# A minibinder on an amino acid-binding protein

The starting design is a 70-residue minibinder that rests its first and third helices against the target, the substrate-binding protein of a PAAT-family amino acid ABC transporter from Psittacicella. Every structure and outcome we discuss is computed, and none is measured in an experiment.

Target sequence: MSFLKKSLASCLLGLMSVSLVQANIPKTLVVGIEDGYYPYEYLDDKGNFTGFDVELIELICQELGINYRLDRGAFESLIPNLLFKKTDVVVSALSITDERKKRVNFTVPYVHPIPGVYLVNKESSYTNINELKTIGVQYGTTLQVYLDNQKLAGKLRTYPSFDTAMLDLKGGRVQTVFESLDVAGKYLNDPAQNLKVLGEPVYSPVISQGLGIAVRKDNPQLLEALNKAITTLEKNGTLKALKQKYNIVD

Starting binder sequence: MKHVYDEEDFFEALEIIAEDNPELAQKFLDRFNRFKASPDAKDPEKYQEFMAEIMEEVIKYLGKNVFFDR

The two are predicted to dock like this:
């Protein structure tokens, strides 16, 4: 009697485990998303809820052959509700951060990390970053954290804004300004600014980790499926076209 | 969209809060224990009302202080 009951319980647990594995990729994906954050999620002029994240969700679910439902709410509730199993994922221009990784997993970035660059005056004669002694950076940024971690022999000069740092670069009071490429593009794309990048763009998770889909740590099968879908959309050019539609440059 | 939260959600949230602010986690726990000891905890409508109220405060703290950064 006891042995037979234990064997029956083991069989039932085995069946439940098989069912749980198949249920880990739901037929309808419940997606936590913020009510508004242009151009990622917003109401258009006709009152339709749309944006980069909404179209990305649709494309991913088409790749997976599943349906989805948007669970719209306040941004601060999105990760808690994922943890409380009220949603299956969060897709909401959500930055991949080490603090968030303590509690959830992230897919590969669907918006790639943006590199930092050393801006110098175009006529400068520097050939590598080791020649730099004075580096301008905006105070309180991940760019400053990156530079602090490099333990450069030069001295950091911190500024309240990128634009005030650029005034000192143009005035020769610092040798370079370190800034993310997307922000630096404002100056680099204007020939009248007379600027160039010294060296290669710097890719570091300290500077930027990109935007990712958050998934609970207990569902690695869903994470893997989402990663495959994102990779497919990137390789076939669909993700690039979507970024161009919404003017997202990464 | 309003969600229904249970005690498992509350205690999971308190573990996270305690890592960041143990005094606040204790204040939430004390408030929960006082409610559970009261006659109101036996009334399903008052129970749901209390849980909705305390979980709103807990979620707001988590989102603003633990999971912030956009």
């Amino acid at each position: 009697m006891s042995f037979l009951k234990k064997s029956l319980a083991s069989c039932l647990l085995g069946l439940m485990s098989v069912s749980l594995v198949q249920a880990n990729i739901p037929k309808t994906l419940v997606v936590g998303i913020e009510d508004g954050y242009y151009p990622y999620e917003y109401l258009d002029d006709k009152g339709n809820f749309t944006g980069f994240d909404v179209e990305l969700i649709e494309l991913i679910c088409q790749e997976l052959g599943i349906n989805y439902r948007l669970d719209r709410g306040a941004f601060e509730s999105l990760i808690p509700n994922l943890l409380f199993k009220k949603t299956d994922v969060v897709v909401s221009a959500l930055s991949i951060t080490d603090e968030r990784k303590k509690r959830v997993n992230f897919t590969v970035p669907y918006v790639h990390p943006i590199p930092g660059v050393y801006l110098v005056n175009k006529e400068s004669s520097y050939t590598n970053i080791n020649e730099l002694k004075t580096i301008g950076v905006q105070y309180g940024t991940t760019l400053q954290v990156y530079l602090d971690n490099q333990k450069l022999a030069g001295k950091l000069r911190t500024y309240p804004s990128f634009d005030t740092a650029m005034l000192d670069l143009k005035g020769g009071r610092v040798q370079t300004v370190f800034e993310s490429l997307d922000v630096a593009g404002k100056y680099l794309n204007d020939p009248a600014q007379n600027l160039k990048v010294l060296g290669e763009p710097v890719y570091s998770p300290v500077i930027s980790q990109g935007l990712g889909i958050a998934v609970r740590k207990d569902n690695p099968q869903l994470l893997e499926a989402l990663n495959k879908a994102i990779t497919t959309l990137e390789k076939n050019g669909t993700l690039k076209a979507l970024k161009q539609k919404y003017n997202i440059v990464d | 969209m309003k969600h229904v939260y249970d005690e498992e959600d509350f205690f999971e949230a308190l573990e996270i809060i305690a890592e960041d602010n143990p005094e606040l986690a204790q204040k939430f726990l004390d408030r929960f224990n006082r409610f559970k000891a009261s006659p109101d905890a036996k009334d399903p409508e008052k129970y749901q009302e209390f849980m909705a109220e305390i979980m709103e405060e807990v979620i707001k703290y988590l989102g603003k202080n633990v999971f912030f950064d956009r």

The binder's Y5, D9, A13, M55 and I59 gather around the target's F84, while its L62 and F67 cover the target's P80. Salt bridges join the binder's D9 and E19 to the target's K86 and R103, respectively.

## Helices 1 and 3

We begin with D9S. The binder's D9 lies against the target's F84 as well as pairing with K86. The mutation leaves the predicted hold on the target far looser than in the starting design, and no reliable pose emerges. Serine is polar but uncharged, so the lost salt bridge is the likely cost.

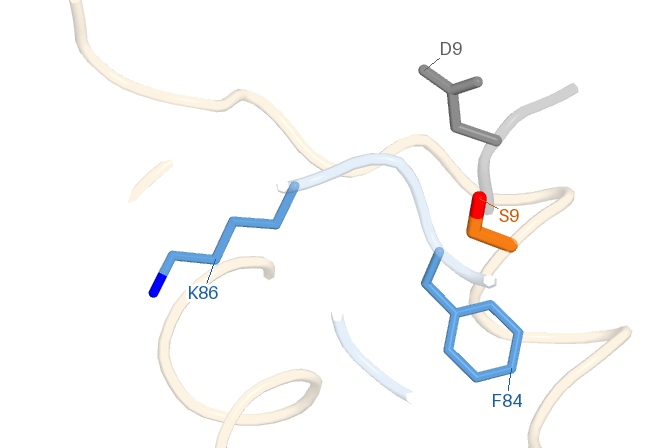
D9S beside the target's F84 and K86, with the old side chain gray, the new one orange and target residues blue. These views use one predicted model apiece and draw its polar contacts as dashes; a bond that most other predictions lack is treated as absent in the text.

Next comes G63K, in helix 3, where the binder's glycine only grazes the target's E76. Predicted binding worsens sharply, and the binder cannot be placed with confidence. Lysine might seem a natural partner for glutamate, but there may be no room here for a long side chain.

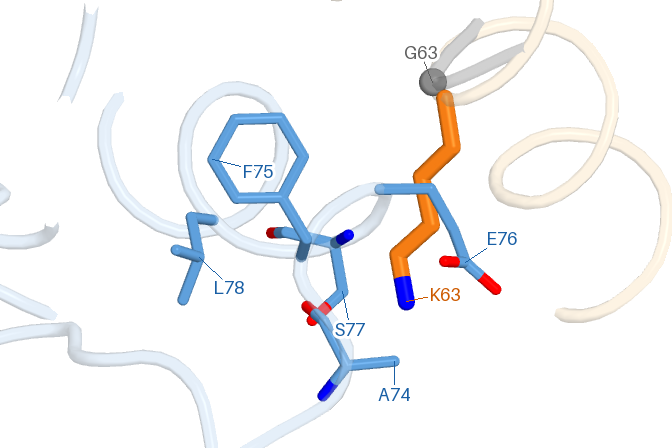
G63K laid onto the earlier pose, near the target's F75, E76 and S77.

## Helix 1 and the C-terminal tail

This step pairs D9G with R70L, replacing the binder's partner for the target's K86 and a terminal arginine that has no stable contact. Modelled binding trails far behind the starting design, with no dependable pose. Glycine removes the charge and tends to destabilize helices, though we cannot divide the blame between the mutations.

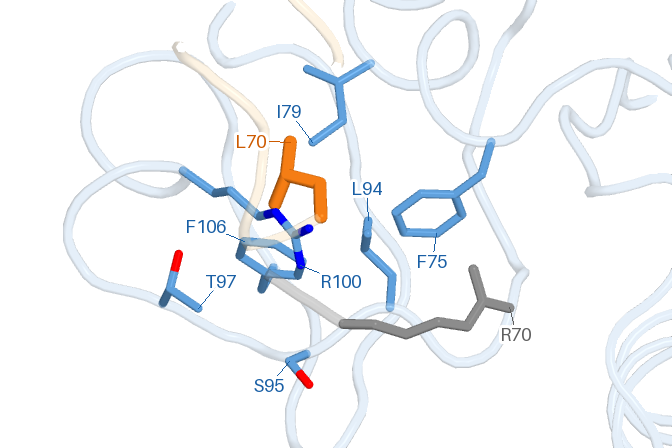
R70L laid onto the earlier pose, near the target's F75, I79 and R100.

Now we change that unengaged arginine alone, with R70H. Applied to the starting design, it is predicted to disfavor binding. H70 hydrogen-bonds to the target's E34, packs against Y37 and F75, and makes backbone hydrogen bonds involving S95 and R100. But the pose shifts, and the binder loses its V4, E19 and I59 contacts with the target's K86, R103 and F84, respectively. The binder's D20 takes over the salt bridge to R103 but approaches the target's like-charged E99. The tail's gains apparently cost too much elsewhere.

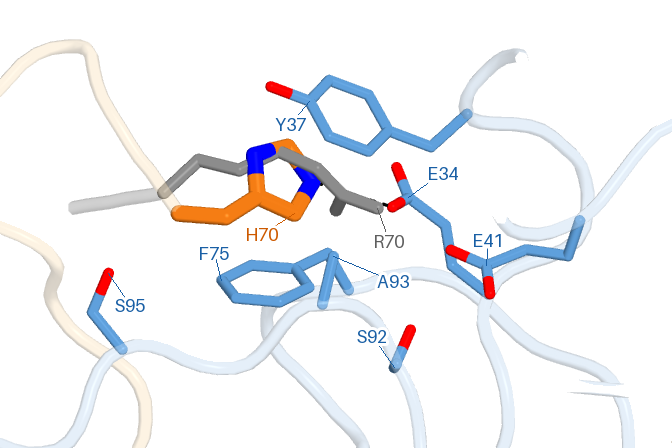
R70H among the target's E34, Y37, F75 and S95.

One position earlier, D69L replaces another tail residue with no lasting contact. The variant shows better predicted binding and becomes the best design so far. L69 nestles against the target's F75, E76, I79 and R100, and its backbone hydrogen-bonds to that of G140. The binder's R70 also settles against the target's T141 and T142. Trading an acid for a hydrophobic side chain probably helps the tail lie down on this partly nonpolar surface.

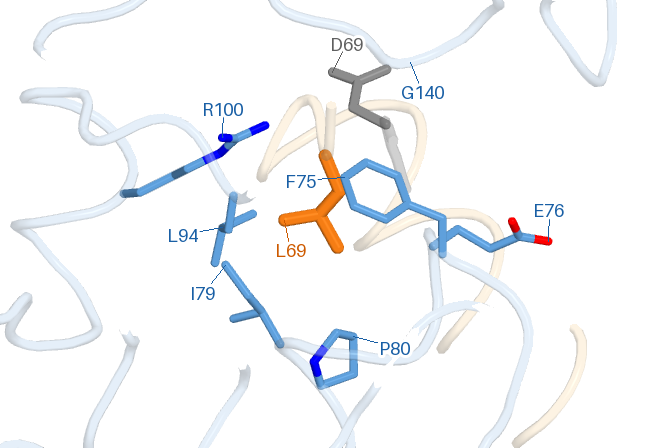
D69L with the target's F75, E76, I79, R100 and G140.

## The P80 patch and the tail

With L69 in place, we try L62A and R70F together. The binder's L62 covers the target's P80. R70 now forms a salt bridge with the target's E34, lies against Y37, F75 and T141, and hydrogen-bonds to T142. The pair leaves the modelled grip much looser than in the best design so far. A62 hardly reaches P80, F70 finds no stable partner, and the binder's F67 and L69 lose contacts too. Either mutation could contribute.

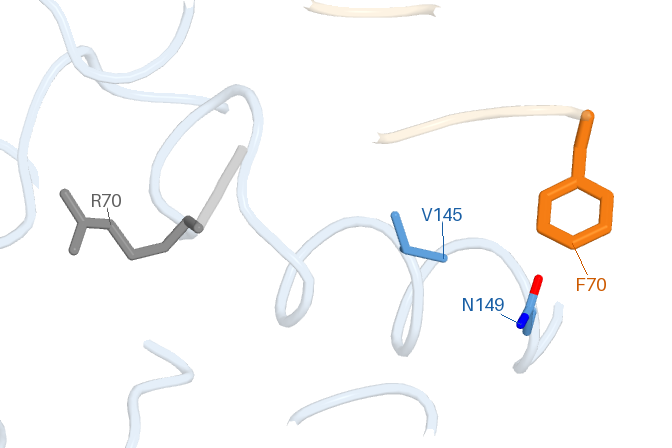
R70F near the target's V145 and N149, with the old binder laid onto the new pose.

Another pair, F67L and R70L, changes the same arginine and the binder's ring that spans the target's I79, P80, L83 and R103. Computed binding worsens greatly. L67 keeps three of those partners but loses L83, L70 makes no steady contact, and the binder's L69 loses its hydrogen bond to the target's G140. The tail seems to come partly loose, though neither mutation is isolated.

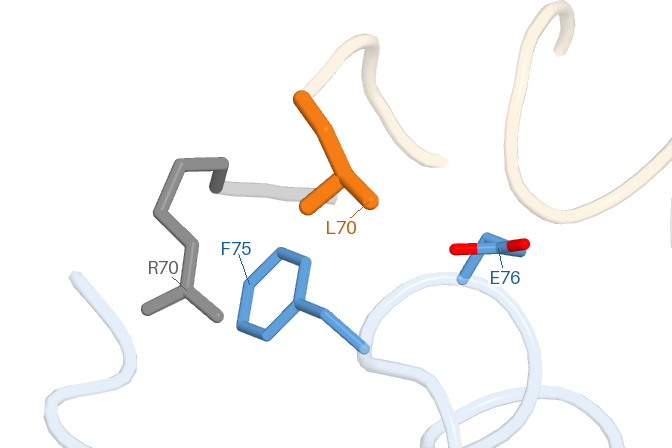
R70L near the target's F75 and E76, with the old binder laid onto the new pose.

L62K puts a lysine where the binder's leucine meets the target's P80. Predicted binding falls far short of the best design so far, and no trustworthy pose results. A proline ring offers nothing to offset a charge, which probably makes it a poor neighbor for lysine.

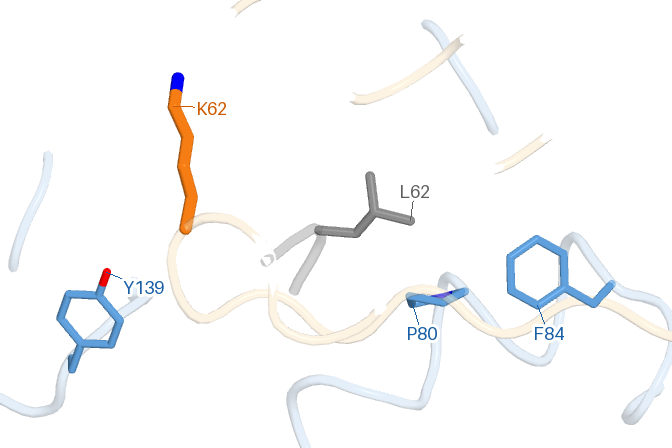
L62K laid onto the earlier pose, near the target's P80, F84 and Y139.

## Around F84, K86 and P80

We return to the binder's D9, with its contacts to the target's F84 and K86, and try D9I. Applied to the best design so far, it strongly disfavors binding in the prediction, leaving the placement uncertain. Isoleucine could in principle pack against F84, but it cannot pair with a lysine.

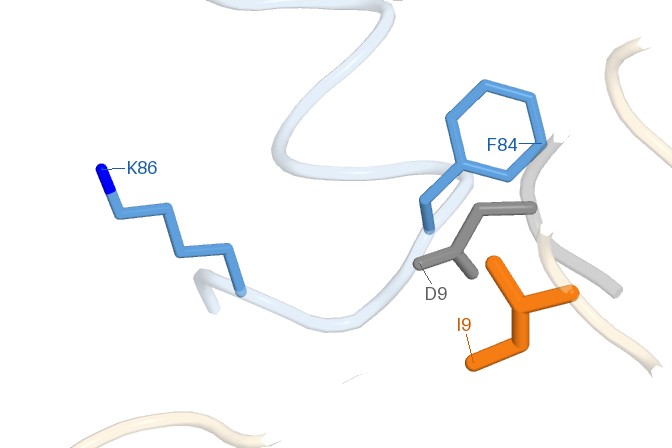
D9I beside the target's F84 and K86.

D9V puts a smaller branched side chain between the same two target residues. This variant shows much poorer predicted binding, again without a reliable pose. Polar and hydrophobic replacements fare alike, which points to the negative charge as what this position needs.

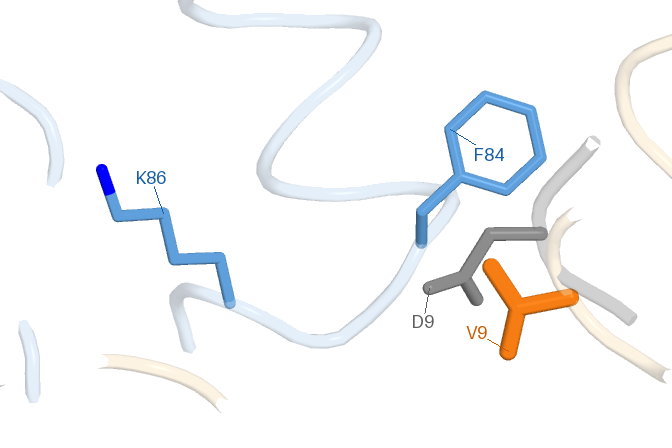
D9V beside the target's F84 and K86.

L62V shortens the binder's side chain over the target's P80 by one carbon. It leaves the predicted hold far looser than in the best design so far. Valine only brushes P80, and despite small gains elsewhere, the binder's A13 and L69 lose touch with the target's F84 and R100, respectively. Being hydrophobic is apparently not enough without leucine's reach.

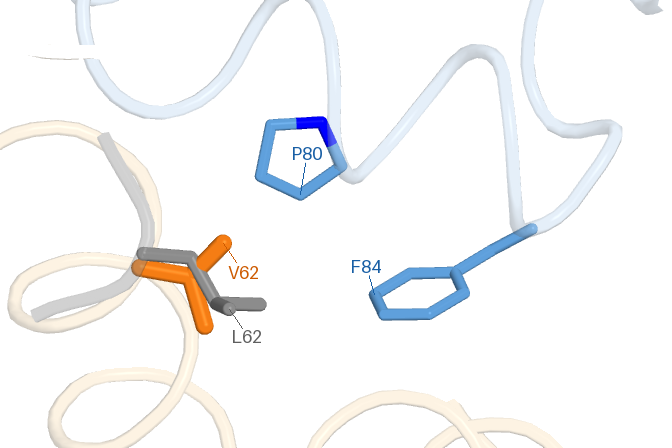
L62V beside the target's P80 and F84.

## The tail and helix 3

Here R70F comes alone, replacing the binder's arginine that pairs with the target's E34 and touches Y37, F75, T141 and T142. Modelled binding worsens. F70 manages only a backbone hydrogen bond with the target's G140, so a neutral ring seems unable to replace the long, charged arginine. The drop is smaller than with L62A included, suggesting that the alanine carries its own cost.

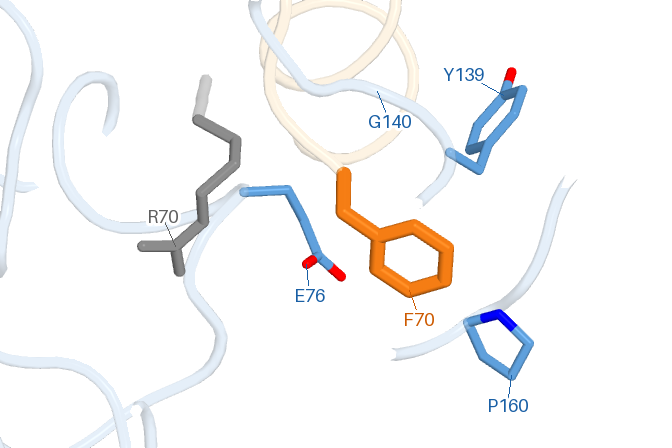
R70F near the target's E76, Y139 and G140, with the old binder laid onto the new pose.

L62Y offers the target's P80 an aromatic ring in place of the binder's leucine. Predicted binding lags far behind the best design so far, and no convincing pose is found. Tyrosine may be too bulky. With smaller, larger and charged residues all faring badly, the site appears to need a close nonpolar fit.

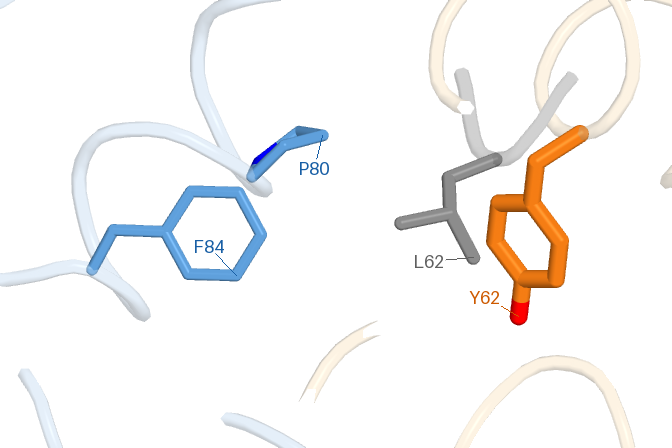
L62Y laid onto the earlier pose, beside the target's P80 and F84.

## The edges of the helical interface

E12L changes a glutamate in the binder's first helix that just skims the target's L83 and F84. Applied to the best design so far, it is predicted to favor binding, and we carry it forward. L12 packs against both residues, and the binder's Y5 gains packing against the target's N81. Leucine likely extends the hydrophobic patch where a carboxylate had little to offer.

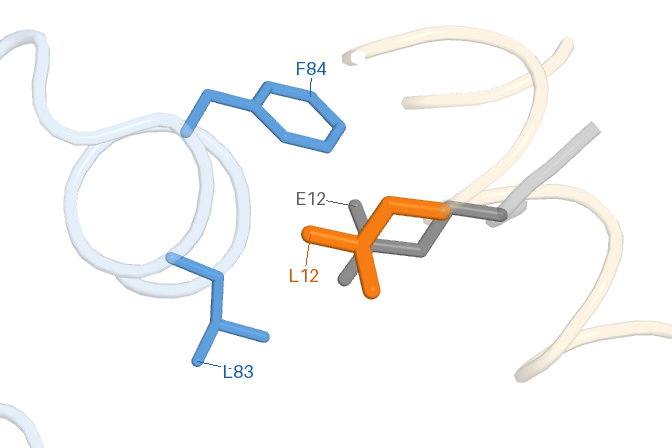
E12L beside the target's L83 and F84.

Next, A18E and K64R come together. The binder's A18 has no stable target contact, and its K64 leans on the target's Y139. The variant shows better predicted binding, so both mutations join the best design so far. E18 stays off the target, while R64 forms a salt bridge with the target's E76. That bridge is a plausible explanation, but neither mutation is tested alone.

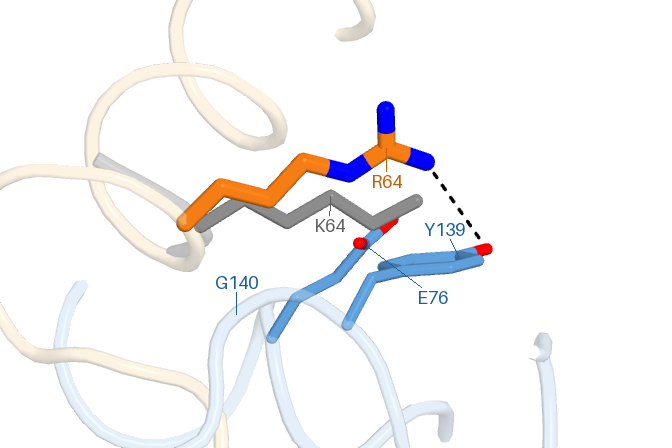
K64R with the target's E76, Y139 and G140.

## The tail beside G140

L69D restores the binder's original aspartate. By now L69 rests on the target's Y139 and G140, keeping its backbone hydrogen bond to G140. The mutation leaves the predicted hold looser than in the best design so far. D69 touches only the target's T142, which supports the idea that leucine helps seat the tail.

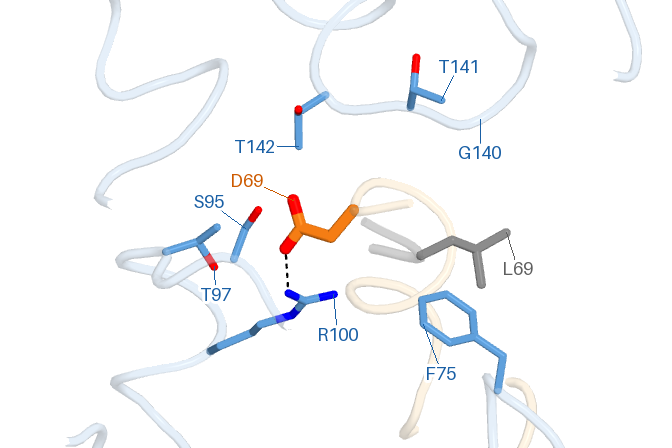
L69D near the target's G140, T141 and T142.

## What this target wants

The best design overall carries E12L, A18E, K64R and D69L. Its modelled interface is confident, and it is predicted to bind far better than the starting design.

Final binder sequence: MKHVYDEEDFFLALEIIEEDNPELAQKFLDRFNRFKASPDAKDPEKYQEFMAEIMEEVIKYLGRNVFFLR

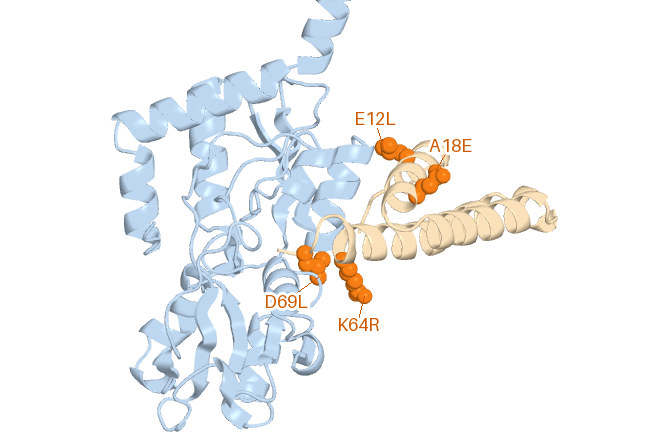
The final complex, with the target pale blue, the binder pale orange and the side chains that differ from the start as orange spheres.

The predictions favor hydrophobic cover over the target's P80, L83 and F84, with leucines at binder positions 12 and 62 alongside M55, I59 and F67. Around that patch they favor matched charges: aspartate at binder position 9 for the target's K86, arginine at 70 for E34 and, less certainly, arginine at 64 for E76. In the tail, they prefer leucine at 69, near the target's G140.

They argue against removing the charge at binder position 9, resizing or charging 62, putting lysine at 63 or aspartate at 69, and placing a ring at 70, even one that makes new contacts of its own.